The target was the omega subunit of DNA-directed RNA polymerase from Bacillales, a small protein that helps the polymerase assemble.

Target sequence: MMLEPSIDSLQKRIKSKYSLVTLSARRARQLSETNQPLVEKSKSHKFVGMALEEIEAGKLYIEN

Starting minibinder, 86 residues: SLSPEEEKAIKMDILKTAILAVGKIPDKYLKKFSDKEMNKVVDNYFKKGKKKFKKGETDEKLLILIFFDLVNAARAKKGLPPVPPP

Co-folded model of the target and the binder:
């Protein structure tokens, strides 16, 4: 059983790899400052992993 | 040969390292590129990262440098100076 999001599942939410990378980097920085994840139970203890979990759960997306 | 699980883990390591590398680059250095241009950079980064994993050369520091090199190559095509090293 996978404990982390897969890149395939993440790209169902965000088709652009670059957007996925930049959104995740921005969110991980926010989490390091506030530690307020948008998912109720994060399986990751690292902010990059937490950001990816939020993207897979549909809680974080590109605004355009 | 690599199992499907090993390939997925490698792709995630490559992805996470790109996220770390982008986090080291101030936005002003990336704003000069369209999404299409930067997706080319990321695609090339994934290709190079996969080759390094197949050779057992998977140091996170090396992958970050590869990402910076590719960003700087794209900047050079626009006549822009390289991003300062982290």
């Amino acid at each position: 059983m996978m404990l982390e999001p897969s890149i395939d599942s993440l790209q169902k939410r965000i088709k652009s790899k670059y957007s996925l990378v930049t959104l995740s980097a921005r969110r991980a920085r926010q989490l390091s400052e506030t530690n307020q994840p948008l998912v109720e139970k994060s399986k990751s203890h690292k902010f990059v992993g937490m950001a990816l979990e939020e993207i897979e759960a549909g809680k974080l997306y590109i605004e355009n | 040969s690599l199992s499907p699980e090993e390939e997925k883990a490698i792709k995630m390591d490559i992805l996470k390292t790109a996220i770390l590398a982008v986090g080291k680059i101030p936005d002003k250095y990336l704003k000069k590129f369209s999404d299409k241009e930067m997706n080319k950079v990321v695609d090339n980064y994934f290709k190079k990262g996969k080759k390094k994993f197949k050779k057992g050369e998977t140091d996170e520091k090396l992958l970050i440098l590869i990402f910076f090199d590719l960003v700087n190559a794209a900047r050079a095509k626009k006549g822009l100076p390289p991003v300062p090293p982290p």

The site was largely helical, with a hydrophobic patch formed by target I7, L20, V21, A25, V48 and L52. Around it lay the target's N-terminal loop, its more polar S16–S19 stretch and its R29. The binder laid helix 1 across the patch and helix 3 against target K17 and Y18. All structures and binding outcomes here were computed, and none was measured. Each variant was made from the best design so far, called the baseline.

## Variant 1: M12L, K16Q, D35E, I66L

Binder M12 rested on target S6, while K16 formed a salt bridge with target E4 and touched target V48 and L52. D35 grazed target Y18, and I66 had no lasting contact. In predicted binding, these edits were an improvement, and all were carried forward.

L12 nestled against target M2 through P5, Q16 kept only target V48, and E35 hydrogen-bonded to target S16 and S19. Binder A9 also met target M1, though V22 lost some packing. A better hold on the loop and glutamate's longer reach may have helped, but no edit was tested alone.

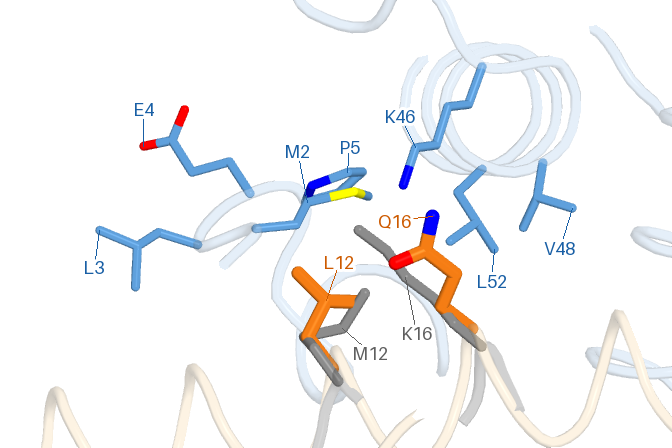
M12L and K16Q near target M2–P5, V48 and L52, with old side chains gray, new ones orange and target residues blue. The close-ups each come from a single predicted structure, whose polar contacts are dashed; only those that persist from model to model count as bonds in the text.

## Variant 2: E5P, K11A, L30A, E35D

Binder K11 lay against target I7, and E35 bonded to target S16 and S19. E5 and L30 only brushed target L3 and Y18, respectively. Modelled engagement of the target waned sharply.

No reliable arrangement of the complex emerged. Proline may have disturbed helix 1, the alanines removed packing surface, and aspartate probably fell short of the serines.

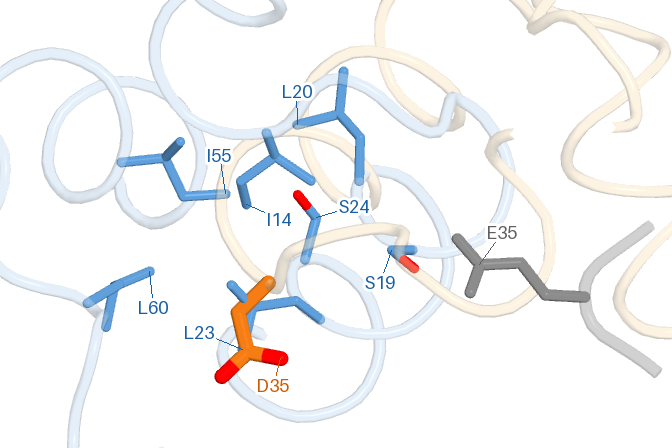
E35D, overlaid on the earlier design's pose, with target S19, L20 and L23.

## Variant 3: A9T, M38V, V42R, F46R

Binder A9 touched target M1, while M38, V42 and F46 on helix 3 together covered target Y18, K17 and I7. Predicted affinity came out far behind the baseline's.

The binder could not be placed with confidence. One plausible cause was that the arginines replaced hydrophobic packing with positive charge beside target K17, itself positive.

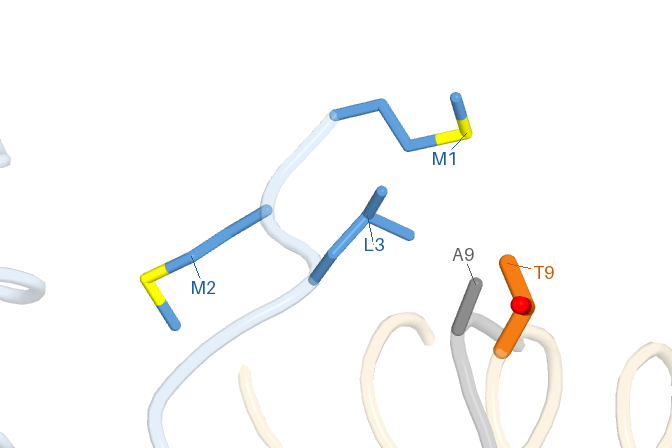
A9T beside target M1, M2 and L3.

## Variant 4: K11I, I19L, G23N, N39R

Binder I19 sat centrally, among target V21, S24, A25, V48 and L52. K11 touched target I7, G23 skimmed target A25 and R29, and N39 hydrogen-bonded to target S16 and the backbone of target K17 and Y18. In computed binding, this was a large step backward.

There was no dependable structure to inspect. Arginine was probably too long to reproduce asparagine's bonds, and leucine's different branching may have fitted the patch poorly.

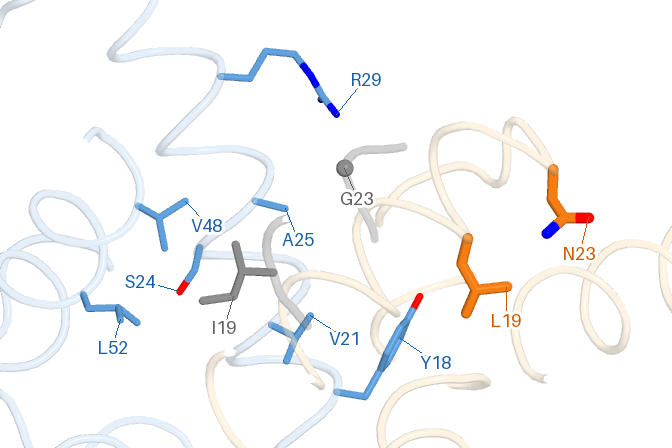
I19L and G23N, overlaid on the earlier pose, with target V21, A25, R29 and V48.

## Variant 5: L62K

Binder L62, on helix 4, made no persistent contact with the target. Predicted engagement intensified, and this variant became the baseline.

K62 stayed clear of the target too. Binder E35 lost its packing against target S16 while keeping the hydrogen bond. The contacts did not explain the gain.

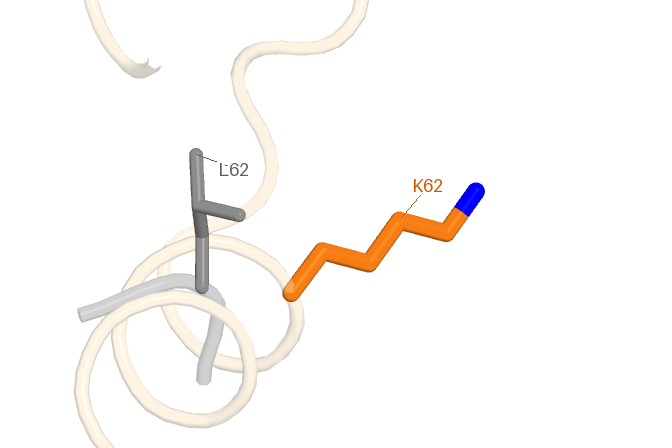
L62K, with the old binder overlaid on the new pose and no target residue near enough to draw.

## Variant 6: L12F, L15I, V22N, D43E

Binder L12 held the target's N-terminal loop, L15 touched target L20 and L52, V22 touched target V21 and T22, and D43 paired with target K17. Expected affinity fell far behind the baseline's.

F12 kept only M2 of the target loop and reached target L52, I15 moved to target I7 and V21, and N22 kept only target V21. E43 preserved the salt bridge, but binder K11 and A18 lost their packing. Altered shapes along helix 1 seemed the likelier problem.

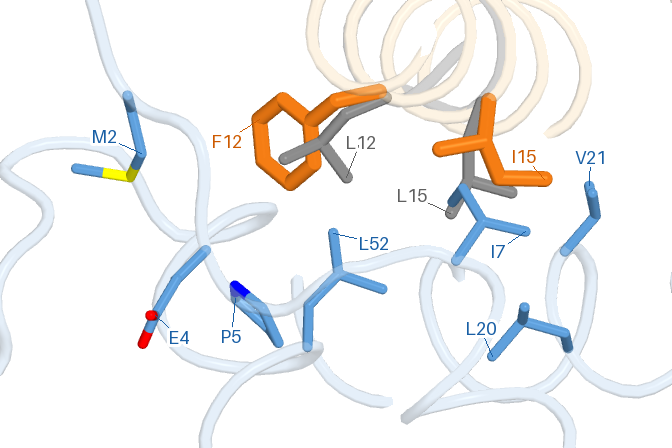
L12F and L15I among target M2, I7, L20, V21 and L52.

## Variant 7: G23I

Binder G23 hydrogen-bonded through its backbone to target R29. In predicted binding, G23I was neither a gain nor a loss, and the baseline stayed unchanged.

I23 kept that bond and lay against target A25 and R29. Binder V22 added packing on target A25 and a backbone bond to target R29. The position evidently had room for a side chain, but extra contacts did not guarantee a better result.

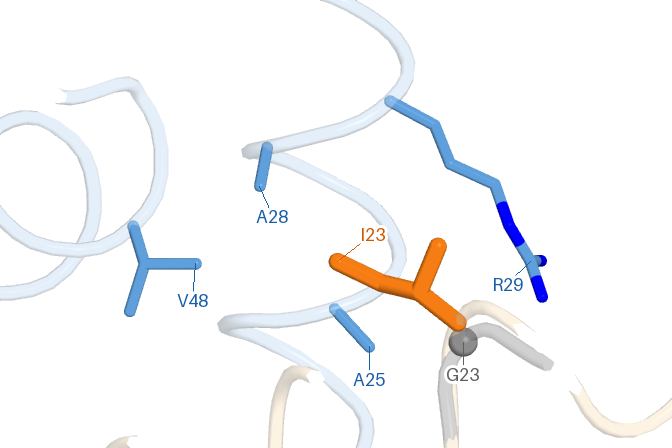
G23I beside target A25, A28, R29 and V48.

## Variant 8: L12S, E35K, V42M, F46V

Binder L12 covered target M2 through P5, and E35 bonded to target S16 and S19. V42 and F46 shared target K17, also touching target Y18 and I7, respectively. Computed engagement dropped steeply.

S12 offered only a bond to the backbone of target M2, K35 lost the serine bonds, M42 lay on target Y18 and V21, and V46 no longer reached the target consistently. Smaller side chains probably gave up useful burial, while the charge reversal removed a hydrogen-bond acceptor.

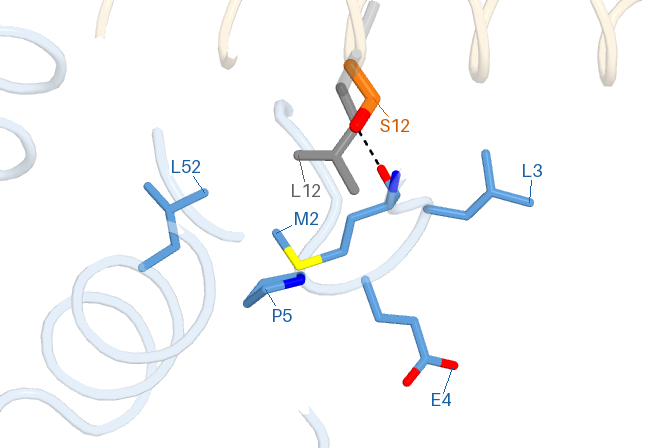
L12S near target M2–P5 and L52.

## Variant 9: D13V, Q16V, E35H, M38Y

Binder D13 grazed target M2, Q16 touched target M2 and V48, E35 bonded to target S16 and S19, and M38 rested on target Y18. Modelled affinity came out far behind.

The binder shifted. V13 met target V21 and binder I25 and D27 engaged target R29, but V16 lost contact, H35 and Y38 merely skimmed the surface, and L12 released most of the target loop. The new contacts apparently could not replace the old anchors.

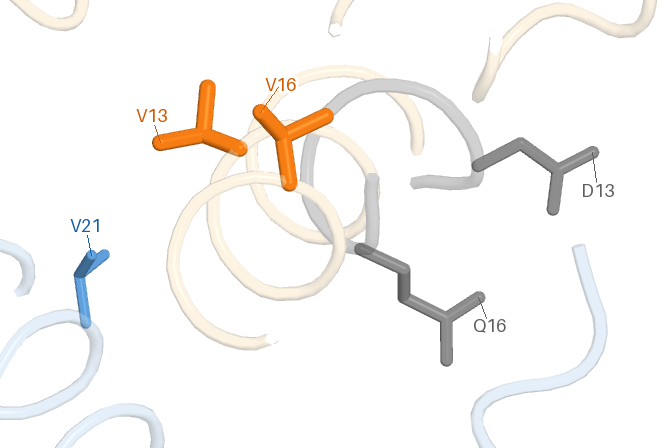
Q16V and D13V with target V21, the old binder overlaid on the new pose.

## Variant 10: Q16I, L20M, V22S, M38W

Binder Q16 and L20 both touched target V48, with Q16 also reaching target M2. V22 lay on target V21 and T22, and M38 on target Y18. For predicted binding, this was a major setback.

I16 met target V48 and L52, but M20 and S22 made only glancing contact. W38 stayed on target Y18, while the bonds from binder E35 to target S19 and binder N39 to target S16 disappeared. Looser helix 1 packing and crowding by tryptophan may both have contributed.

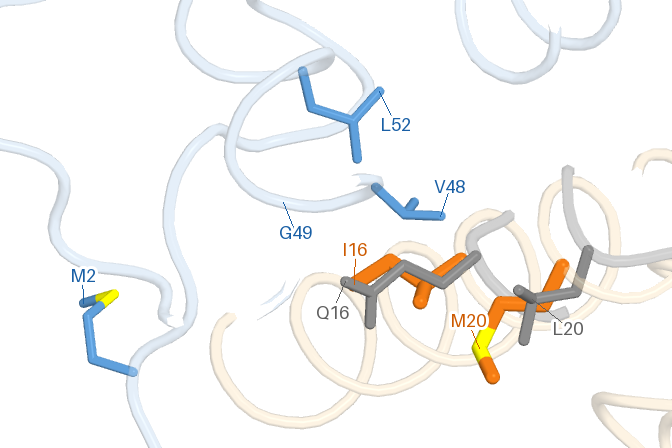
Q16I and L20M near target M2, V48, G49 and L52.

## Variant 11: D13A, Q16I, G23S, N39Y

Binder D13 brushed target M2, Q16 touched target M2 and V48, G23 bonded to target R29, and N39 bonded to target S16 through Y18. Expected engagement weakened greatly.

No trustworthy placement was found. Tyrosine was a reasonable suspect, since its bulky ring could hardly mimic a small amide held against the target backbone, though the other edits could not be cleared.

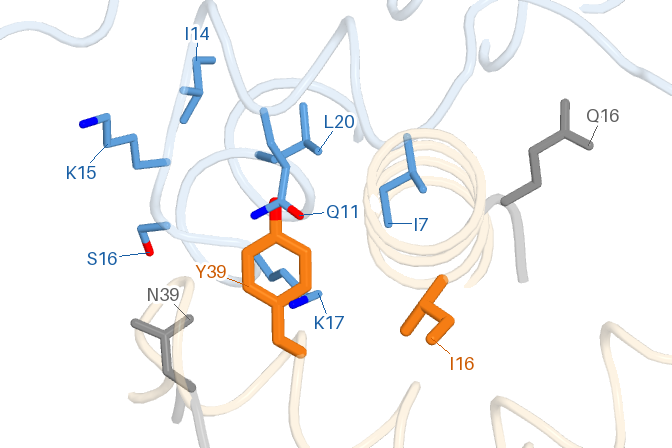
N39Y and Q16I, overlaid on the earlier pose, with target I7, S16, K17 and L20.

## Variant 12: I19W

Binder I19 filled the space among target V21, S24, A25, V48 and L52. With tryptophan there, predicted affinity trailed the baseline's by a wide margin.

This edit alone left the complex without a well-defined arrangement. The space probably suited a compact aliphatic side chain and could not admit a broad, rigid indole ring.

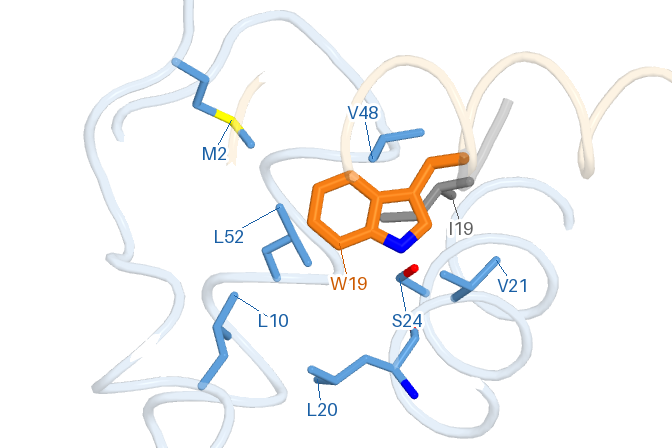
I19W among target L20, V21, S24, V48 and L52.

## Variant 13: K11L, L12M, L15I, N39V

Binder K11 touched target I7, L12 the target loop, and L15 target L20 and L52, while N39 bonded to target S16 through Y18. In modelled binding, the edits were a long step backward.

L11 lost contact, M12 moved to target P5, S6, I7 and L10, and I15 exchanged target L52 for V21. V39 simply rested on target Y18. Binder E35 also lost its serine bonds and D43 its salt bridge, suggesting that the polar contacts of helix 3 depended on one another.

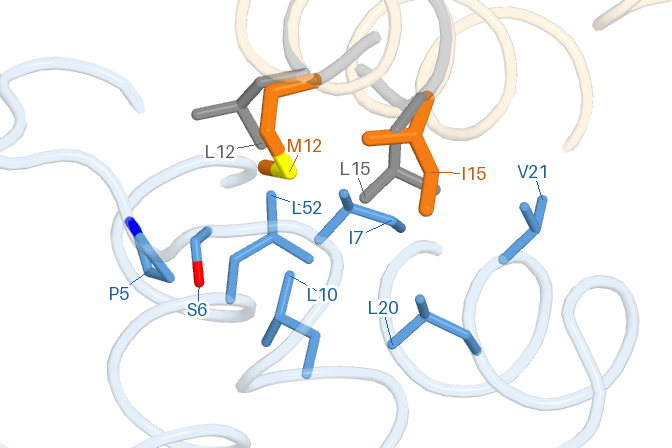
L12M and L15I near target P5, I7, L10, L20, V21 and L52.

## Variant 14: D13A, G23I, F33H, Y45F

Binder D13 lightly touched target M2, and the backbone of G23 bonded to target R29. F33, in a loop, and Y45, on helix 3, had no stable target contact. Predicted engagement intensified, and all four edits entered the baseline.

I23 again lay against target A25 and R29, and the backbones of binder V22, I23 and now I25 bonded to that arginine. A13, H33 and F45 made no lasting contact. Because G23I alone had been neutral, the gain seemed to need at least one companion edit, perhaps acting through the binder's own conformation.

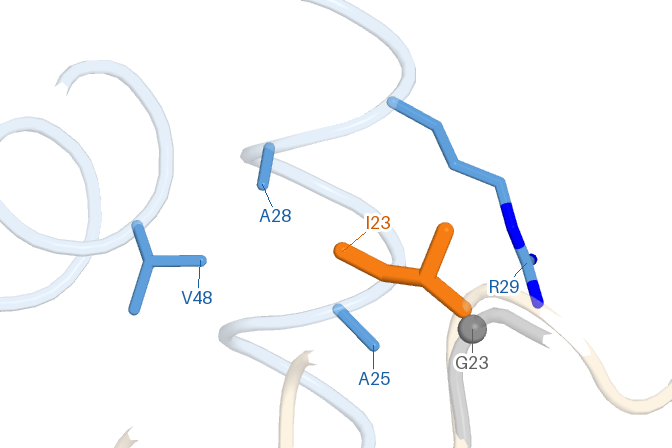
G23I with target A25, A28, R29 and V48.

## Variant 15: I23L

Binder I23 lay against target A25 and R29, bonding to the latter through its backbone. Computed affinity for the leucine variant came out far behind the baseline's.

L23 kept those contacts, but binder V22 and I25 lost their bonds to target R29, and binder L20 left target V48. Moving the side-chain branch one carbon outward apparently unsettled the neighbouring residues.

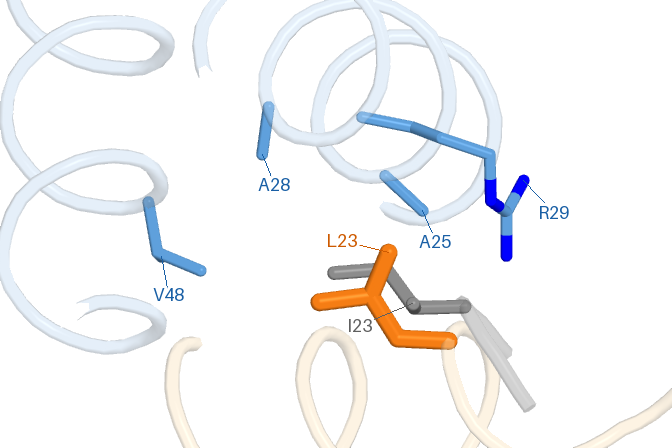
I23L beside target A25, A28, R29 and V48.

## Variant 16: M38F

Binder M38 rested on target Y18. In predicted binding, M38F was a step backward.

F38 touched target Y18 and V21, but binder A18 lost target V21, and binder E35 and N39 lost their bonds to target S19 and S16, respectively. The same losses had accompanied M38W, suggesting that a rigid ring disturbed a fit that flexible methionine allowed.

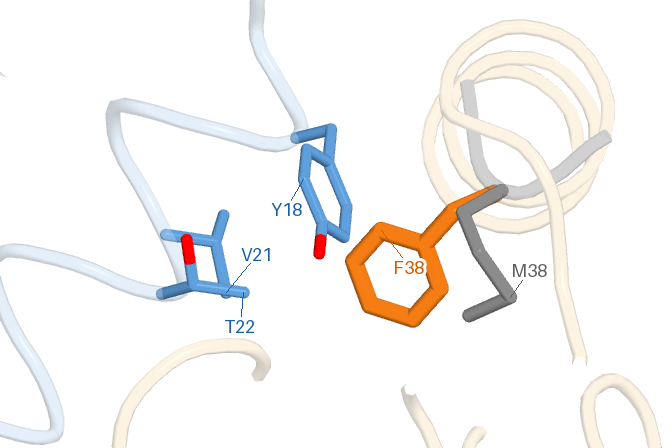
M38F near target Y18, V21 and T22.

## Variant 17: L12Q, I19T, I23G, L30G

Binder L12 held the target loop, I19 filled the central patch, I23 covered target A25 and R29, and L30 grazed target Y18. Modelled engagement waned severely.

The binder's position could not be resolved. Every edit removed hydrophobic surface, which probably cost burial, and glycine may also have loosened helix 2.

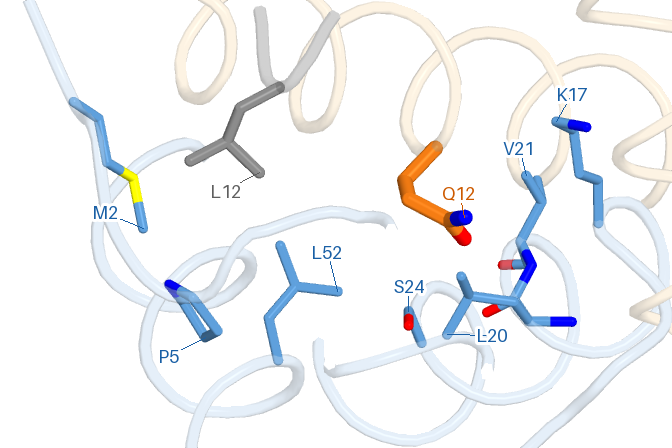
L12Q, overlaid on the earlier pose, with target M2, P5, L20 and V21.

## The best design and what the target favored

Variant 14 was the best overall: SLSPEEEKAIKLAILQTAILAVIKIPDKYLKKHSEKEMNKVVDNFFKKGKKKFKKGETDEKKLILLFFDLVNAARAKKGLPPVPPP

It carried M12L, D13A, K16Q, G23I, F33H, D35E, Y45F, L62K and I66L, and its predicted binding was far better than the starting design's. Its confidently modelled interface also included a salt bridge from binder D27 to target R29 and a hydrogen bond from binder E60 to target H45.

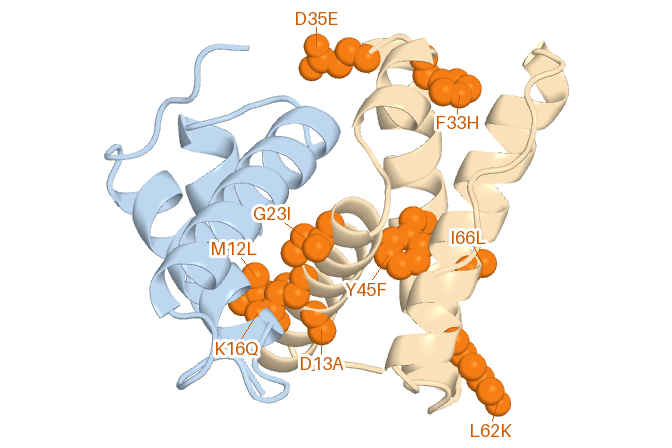
The final complex, with the target pale blue, the binder pale orange and side chains changed from the start as orange spheres.

The predictions favored closely fitting aliphatic side chains along binder helix 1: leucine at 12 for the target's N-terminal loop, leucine at 15 and isoleucine at 19 for the central patch, and L20 and V22 alongside. At binder position 23, isoleucine suited the backbone bonds to target R29, and glycine was tolerated.

On helix 3, they favored hydrophobic M38, V42 and F46 against target Y18, K17 and I7. These were accompanied by polar groups of suitable reach: E35 for target S16 and S19, N39 for target S16 and the nearby backbone, and D43 for the charge of target K17.

The clearest things to avoid, each tested alone, were tryptophan at binder position 19, leucine at 23 and phenylalanine at 38. Grouped edits also argued, less directly, against replacing N39, making the hydrophobic anchors small or polar, and bringing positive charge toward target K17.